# Mutating a nanobody against a Crp/Fnr family regulator

The target, a Crp/Fnr family transcriptional regulator from Clostridium perfringens (possibly one domain of it): MKELYNLKQVLSHLEIYPNDKFERVNDEDFIIFRGHFGEIMYKIKGSKFARQLPYFNYTQDLFTKCE

The starting binder, a nanobody: QVQLVESGGGLVQAGGSLKVSCAASGRTISASNLAWFRQAPGKEREFVSGIDWEDLEHYADSVKGRFTISRDNTKNTVSLQMDSLKPEDTAVYYCAAKYYERIGPRLYRPIIYWGQGTQVTVSS

The site spans target strand residues F33, G35, E39, M41, K43 and F49 through Q52, along with loop residues H36, F37, S47 and K48. The binder's CDR2 runs beside the target's K48 to Q52 stretch, while CDR1, CDR3 and part of the framework gather around target H36 and F37. Numbering is sequential along each chain and follows no antibody scheme.

Every structure and binding outcome here comes from computation, not measurement. All mutations are in the binder, and each mutant is compared with the template, the best design up to that point.

## 1. A35F

Suppose A35F is introduced in CDR1. What happens to binding?

Predicted binding decreases. Binder A35 rests against target F37, and with phenylalanine in its place no reliable complex emerges. Aromatic rings often pair well, but here there is probably no room for another. The starting design remains the template.

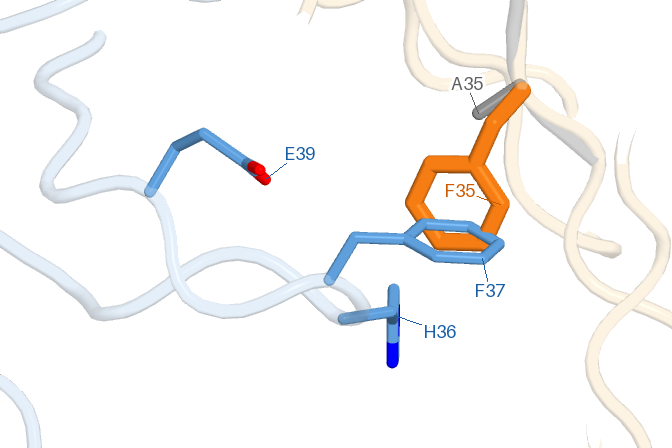
A35F overlaid on the template's pose near target H36, F37 and E39, with the old side chain gray, the new one orange and target residues blue. Throughout, dashed lines are the polar contacts of just the one model drawn; the text follows the consensus of the predictions, so the two can differ.

## 2. L56F

What would you expect if L56F were applied to CDR2?

Expect weaker binding. Binder L56 lies against target K43, K48 and F49, whereas the mutant cannot be placed on the target with confidence. A broad, rigid ring may fit poorly among these side chains, so leucine stays.

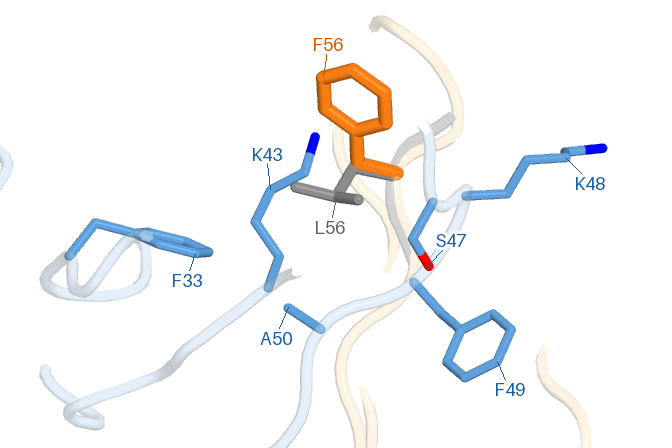
L56F overlaid on the template's pose near target K43, K48 and F49.

## 3. I112F

Does I112F, in CDR3, affect how the binder holds the target?

It doesn't appear to: predicted binding is about the same. Isoleucine and phenylalanine both contact target F37, so this side of the ring seems to accept either hydrophobic shape. Binder F47 also picks up target M41, and binder K98 settles against target H36, without net benefit. The template is unchanged.

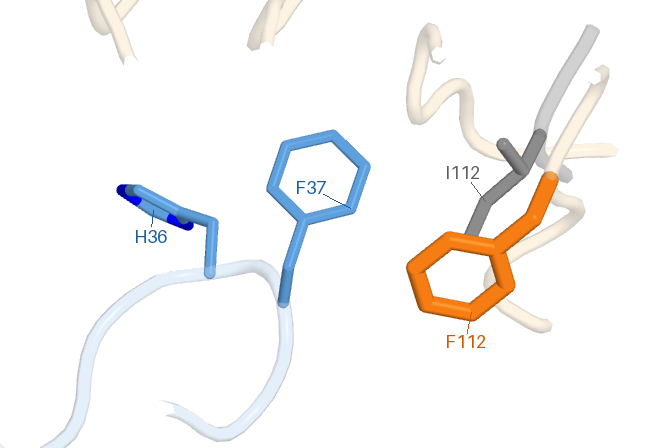
I112F beside target H36 and F37.

## 4. A35M

Would A35M disrupt binding?

Yes, binding is predicted to weaken. Alanine's contact with target F37 gives way to an uncertain pose. Methionine is flexible where phenylalanine is rigid, yet both fare worse, which points to size as the problem. Alanine is kept.

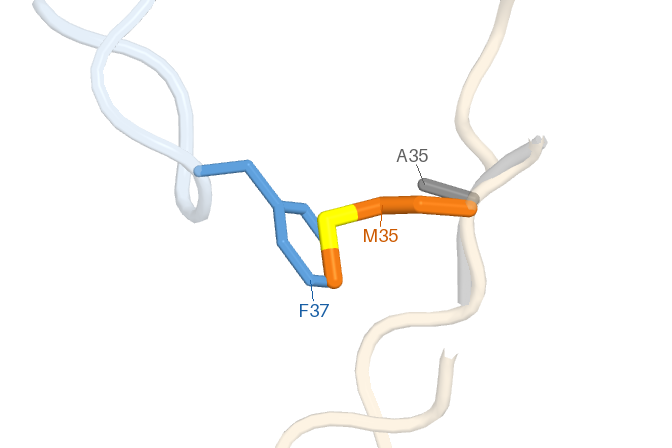
A35M overlaid on the template's pose beside target F37.

## 5. N33T, D55Q and A96L

Say N33T, D55Q and A96L go in together. What happens to binding?

Modelled binding decreases, and no dependable pose is found. In the template, N33 of CDR1 hydrogen-bonds to target H36, D55 of CDR2 grazes target K48, and A96 of CDR3 touches target F37. Leucine could crowd that ring, but the mutations cannot be judged separately. None is kept.

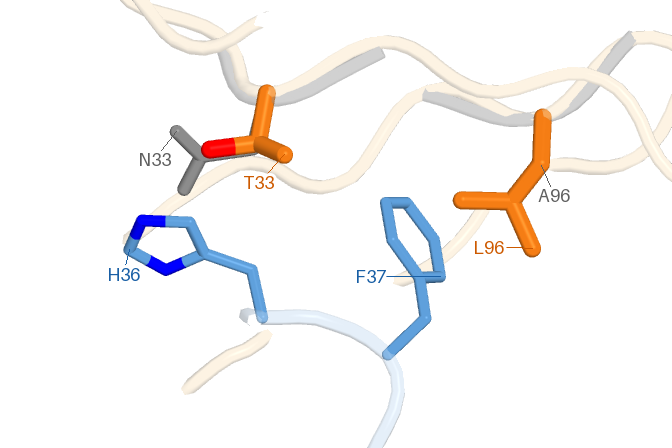
N33T and A96L overlaid on the template's pose near target H36 and F37.

## 6. H58Y

What would you expect from H58Y in CDR2?

Expect much stronger binding. Binder H58 sits against target F33 and M41, and tyrosine keeps those contacts while reaching target H36 as well. The larger ring probably covers this mostly nonpolar patch more fully. This mutant becomes the template.

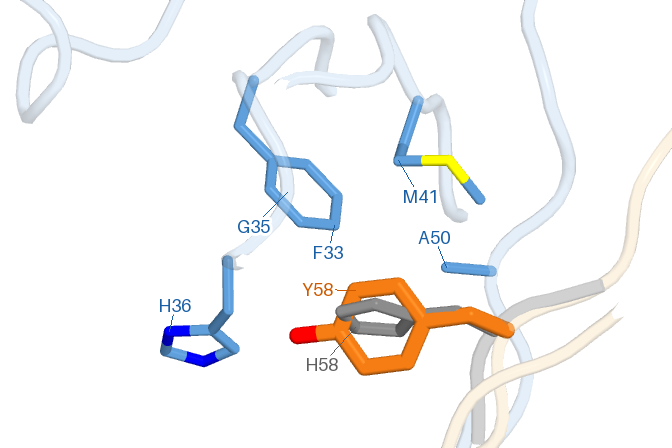
H58Y among target F33, H36, M41 and A50.

## 7. N33A

Does N33A change how well the binder binds?

It seems to: predicted binding improves. Alanine gives up asparagine's hydrogen bond to target H36 but still touches that residue, and binder W53 now meets it too. The smaller side chain may let its neighbours close around the histidine, outweighing the lost bond. N33A joins H58Y in the template.

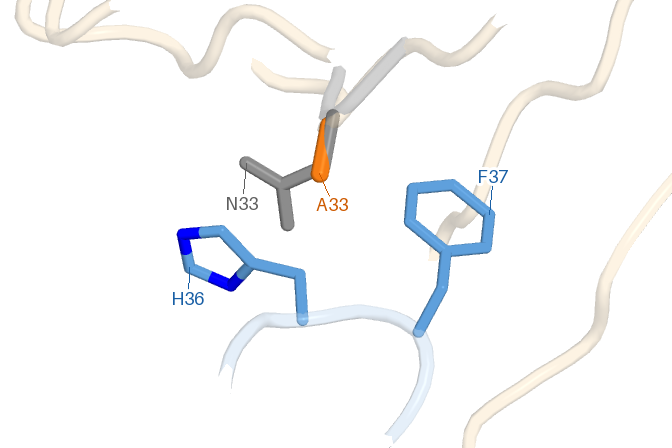
N33A beside target H36 and F37.

## 8. R106G

Would R106G, in CDR3, disrupt binding?

No, computed binding looks undisturbed. Neither arginine nor glycine makes a lasting contact with the target, so the lost charge and added flexibility apparently matter little to the interface. The template keeps R106.

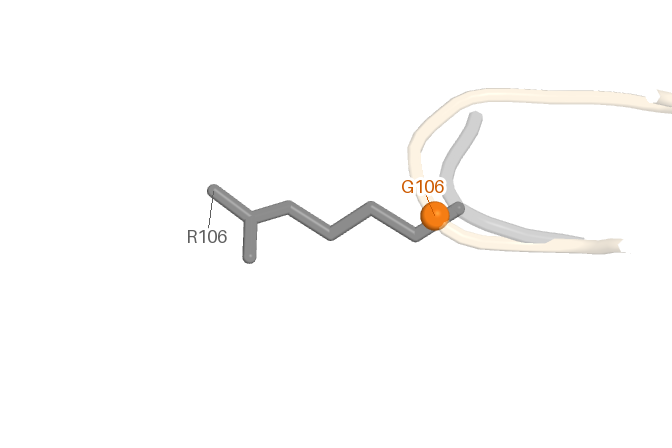
R106G, with no target residue close enough to be drawn.

## 9. Y58K

Suppose Y58K is introduced. What happens to binding?

Predicted binding decreases. In the current template, Y58 lies against target F33, H36, M41 and A50 and hydrogen-bonds to H36. Lysine retains only M41, though it forms a salt bridge with target E39. Elsewhere, binder L56 trades target K43 for F33, binder F47 gains target M41, and binder K98 leans on target H36. The new charge pair seems a poor exchange for a ring's broad surface, and tyrosine stays.

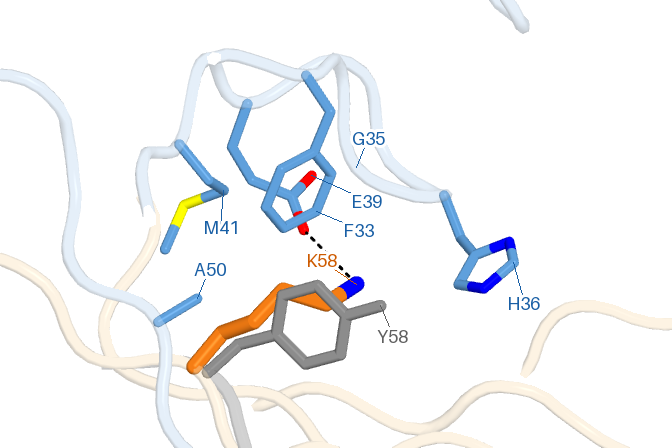
Y58K among target F33, H36, E39, M41 and A50.

## 10. Y59R

What would you expect if Y59R were made in CDR2?

Expect roughly unchanged binding. Binder residue 59 forms backbone-to-backbone hydrogen bonds with target A50 and Q52, and these survive the swap. Arginine adds contact with target F49, and binder K98 with target H36, but the new positive charge lies near target R51. These effects may cancel, or the backbone may simply matter most. The template stands.

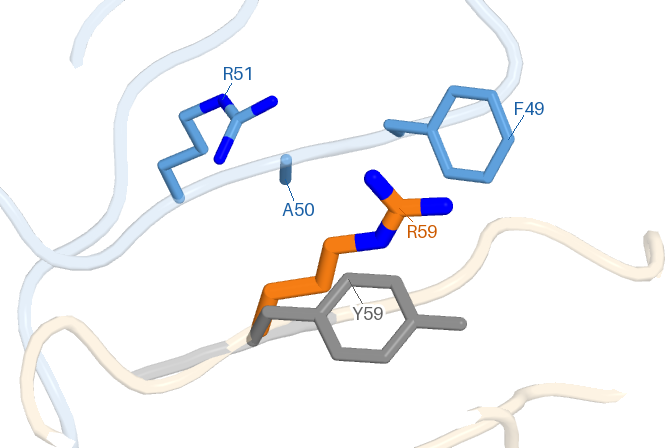
Y59R beside target F49, A50 and R51.

## 11. E57Y, Y58F and E101D

Do E57Y, Y58F and E101D together affect binding?

They seem to: modelled binding improves. Binder Y57 keeps the glutamate's backbone hydrogen bonds to target K48 and A50 and its contact with F49. Binder F58 covers the same target residues as tyrosine but loses the hydrogen bond to H36, which therefore looks dispensable. Residue 101, in CDR3, has no steady contact in either form.

A less polar CDR2 might suit this surface, but the contacts do not explain the gain, and no single mutation can be credited. All three enter the template.

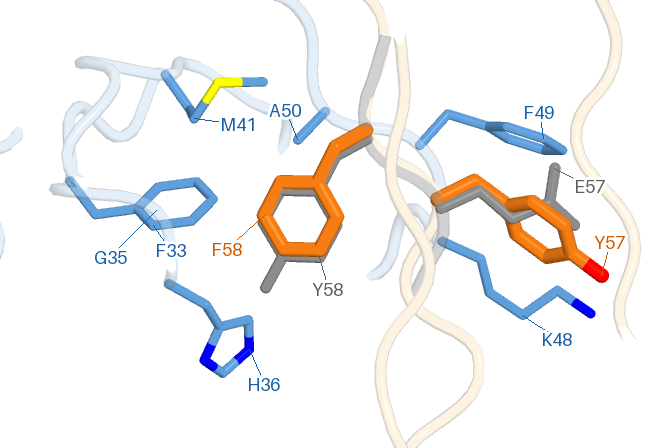
Y58F and E57Y near target F33, H36, M41, K48, F49 and A50.

## 12. L34Y, D52I and Y59W

Would combining L34Y, D52I and Y59W disrupt binding?

Yes, predicted binding is severely disrupted, leaving no trustworthy pose. In the template, L34 of CDR1 only brushes target F37, D52 of CDR2 touches and hydrogen-bonds to target H36, and Y59 pairs with the target backbone. Isoleucine cannot make the aspartate's side-chain hydrogen bond, though either new ring could also be responsible. All three are dropped.

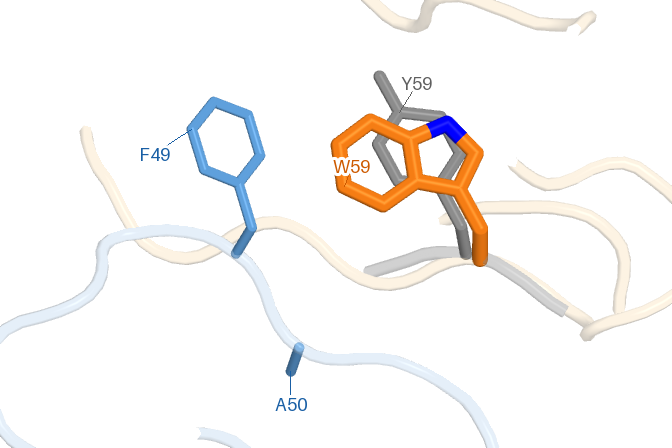
Y59W overlaid on the template's pose beside target F49 and A50.

## 13. D52F

Say D52F is introduced alone. What happens to binding?

Computed binding falls sharply, and the binder has no convincing placement. Phenylalanine removes the carboxylate that can hydrogen-bond to target H36 and puts a bulky ring there instead. Either effect could do the damage, but this position is clearly sensitive in its own right. D52 stays.

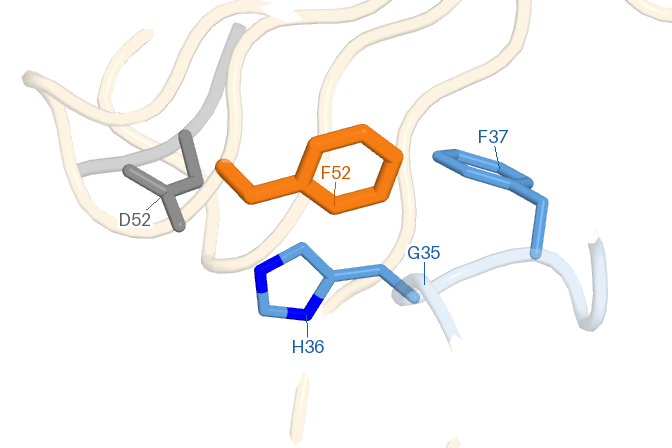
D52F overlaid on the template's pose near target G35, H36 and F37.

## 14. L56P

What would you expect from L56P?

Expect much weaker binding. Binder L56 now touches target F33, K43, K48 and F49, while the proline mutant yields no reliable pose. Proline restricts the backbone and may distort CDR2 just before residue 57, where it pairs with the target. Leucine is retained.

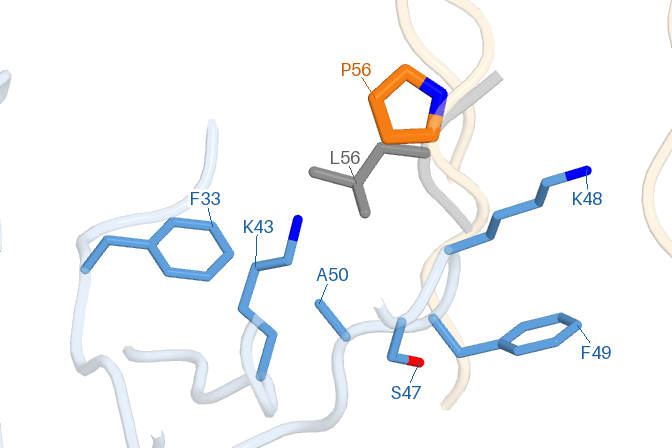
L56P near target F33, K43, K48 and F49.

## 15. K98E

Does K98E, in CDR3, affect binding?

It seems to: predicted binding weakens greatly, with no confident model of the complex. Binder K98 hydrogen-bonds to the backbone of target H36 and lies along F37. Glutamate is shorter and oppositely charged, and cannot donate a hydrogen bond to a backbone carbonyl, so it probably fails to hold this loop. The template keeps lysine.

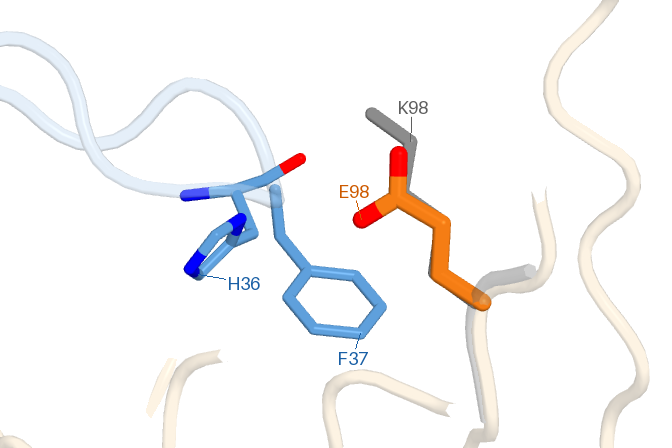
K98E overlaid on the template's pose beside target H36 and F37.

## 16. L56I

Would L56I disrupt binding?

No, modelled binding looks about the same. Isoleucine keeps contact with target K48 while losing F33, K43 and F49, so those contacts appear not to be essential. Phenylalanine and proline more likely suffer from their bulk and backbone constraint, respectively. With nothing gained, L56 stays.

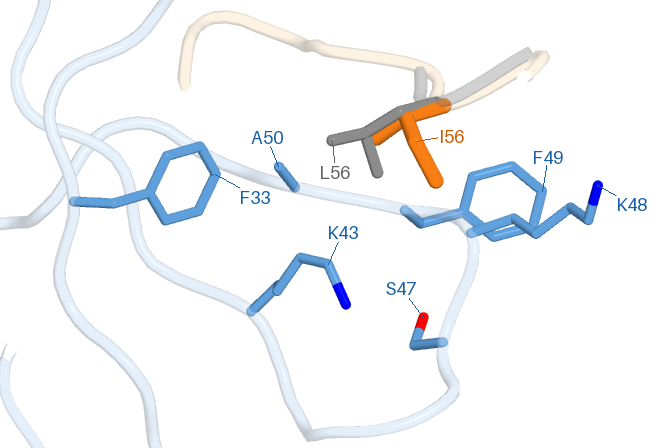
L56I near target F33, K43, K48 and F49.

## 17. D52E, Y57E and D101E

Suppose D52E, Y57E and D101E are made at once. What happens to binding?

Predicted binding drops steeply, and no secure pose remains. In the template, D52 bonds to target H36, Y57 pairs with target K48 and A50, and D101 makes no steady contact. The latter two mutations restore glutamates present in earlier, well-placed templates, so suspicion falls on D52E, whose extra carbon could misplace the carboxylate. It is not tested alone, however. None is carried forward.

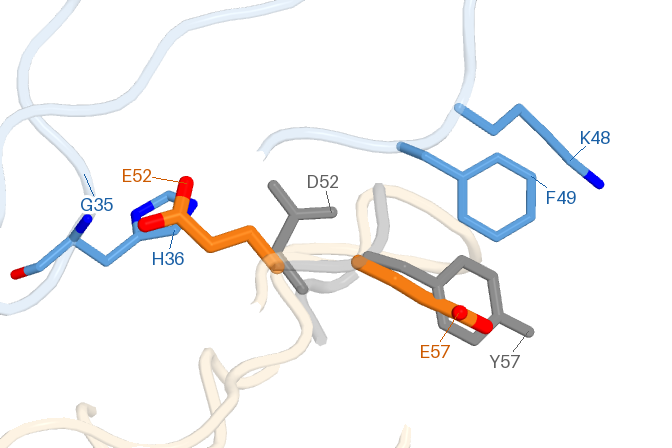
Y57E and D52E overlaid on the template's pose near target H36, K48 and F49.

## 18. D55Y

What would you expect if D55Y were applied to CDR2?

Expect roughly unchanged binding. Like aspartate, tyrosine only skims target K48, which suggests a tolerant position at the rim. A salt bridge appears between binder D61 and target R51 without a clear benefit. The template stays as it is.

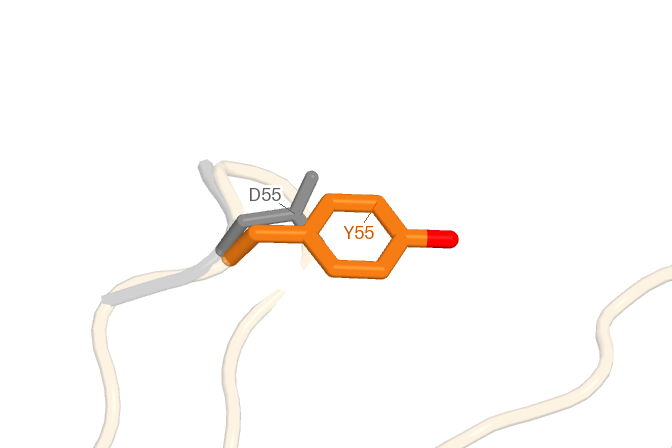
D55Y, with no target residue close enough to be drawn.

## What this target wants from a binder

The best design overall is mutant 11, which differs from the start by N33A, E57Y, H58F and E101D. Its interface is modelled with confidence, and it is predicted to bind far better than the starting nanobody.

Its sequence: QVQLVESGGGLVQAGGSLKVSCAASGRTISASALAWFRQAPGKEREFVSGIDWEDLYFYADSVKGRFTISRDNTKNTVSLQMDSLKPEDTAVYYCAAKYYDRIGPRLYRPIIYWGQGTQVTVSS

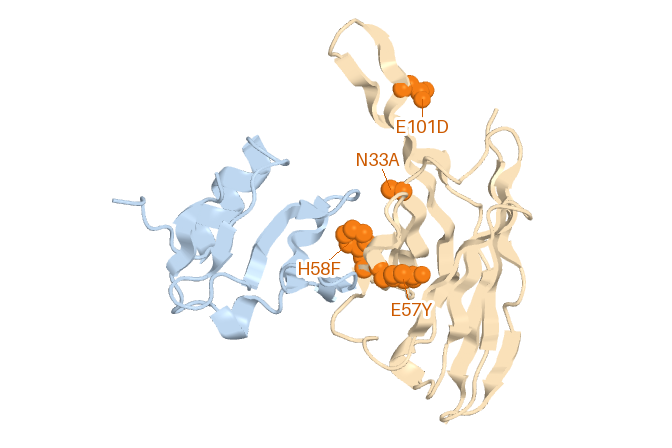
The whole final complex, with the target pale blue, the binder pale orange and the side chains that differ from the start as orange spheres.

The predictions favor a binder that pairs its backbone with the target strand and fits closely around the H36 and F37 loop. Binder residues 57 and 59 provide the pairing, which persists through the side-chain swaps that retain a pose. Next to it, binder position 58 does best with tyrosine or phenylalanine over target F33, H36, M41 and A50, while position 56 suits leucine or isoleucine.

Around target H36, the predictions favor alanine at binder position 33, aspartate at 52 and lysine at 98, with W53 alongside. Target F37 is enclosed by binder A35, F37, A96, K98 and I112. Position 35 needs to stay small, whereas 112 also accepts phenylalanine. Peripheral positions 55 and 106 tolerate the changes tried but gain nothing.

The predictions argue against bulk at binder position 35, phenylalanine or proline at 56, replacing D52, and reversing the charge at 98. They also disfavor trading the ring at 58 for a salt bridge, since at this site a close fit appears to count for more than an added charge pair.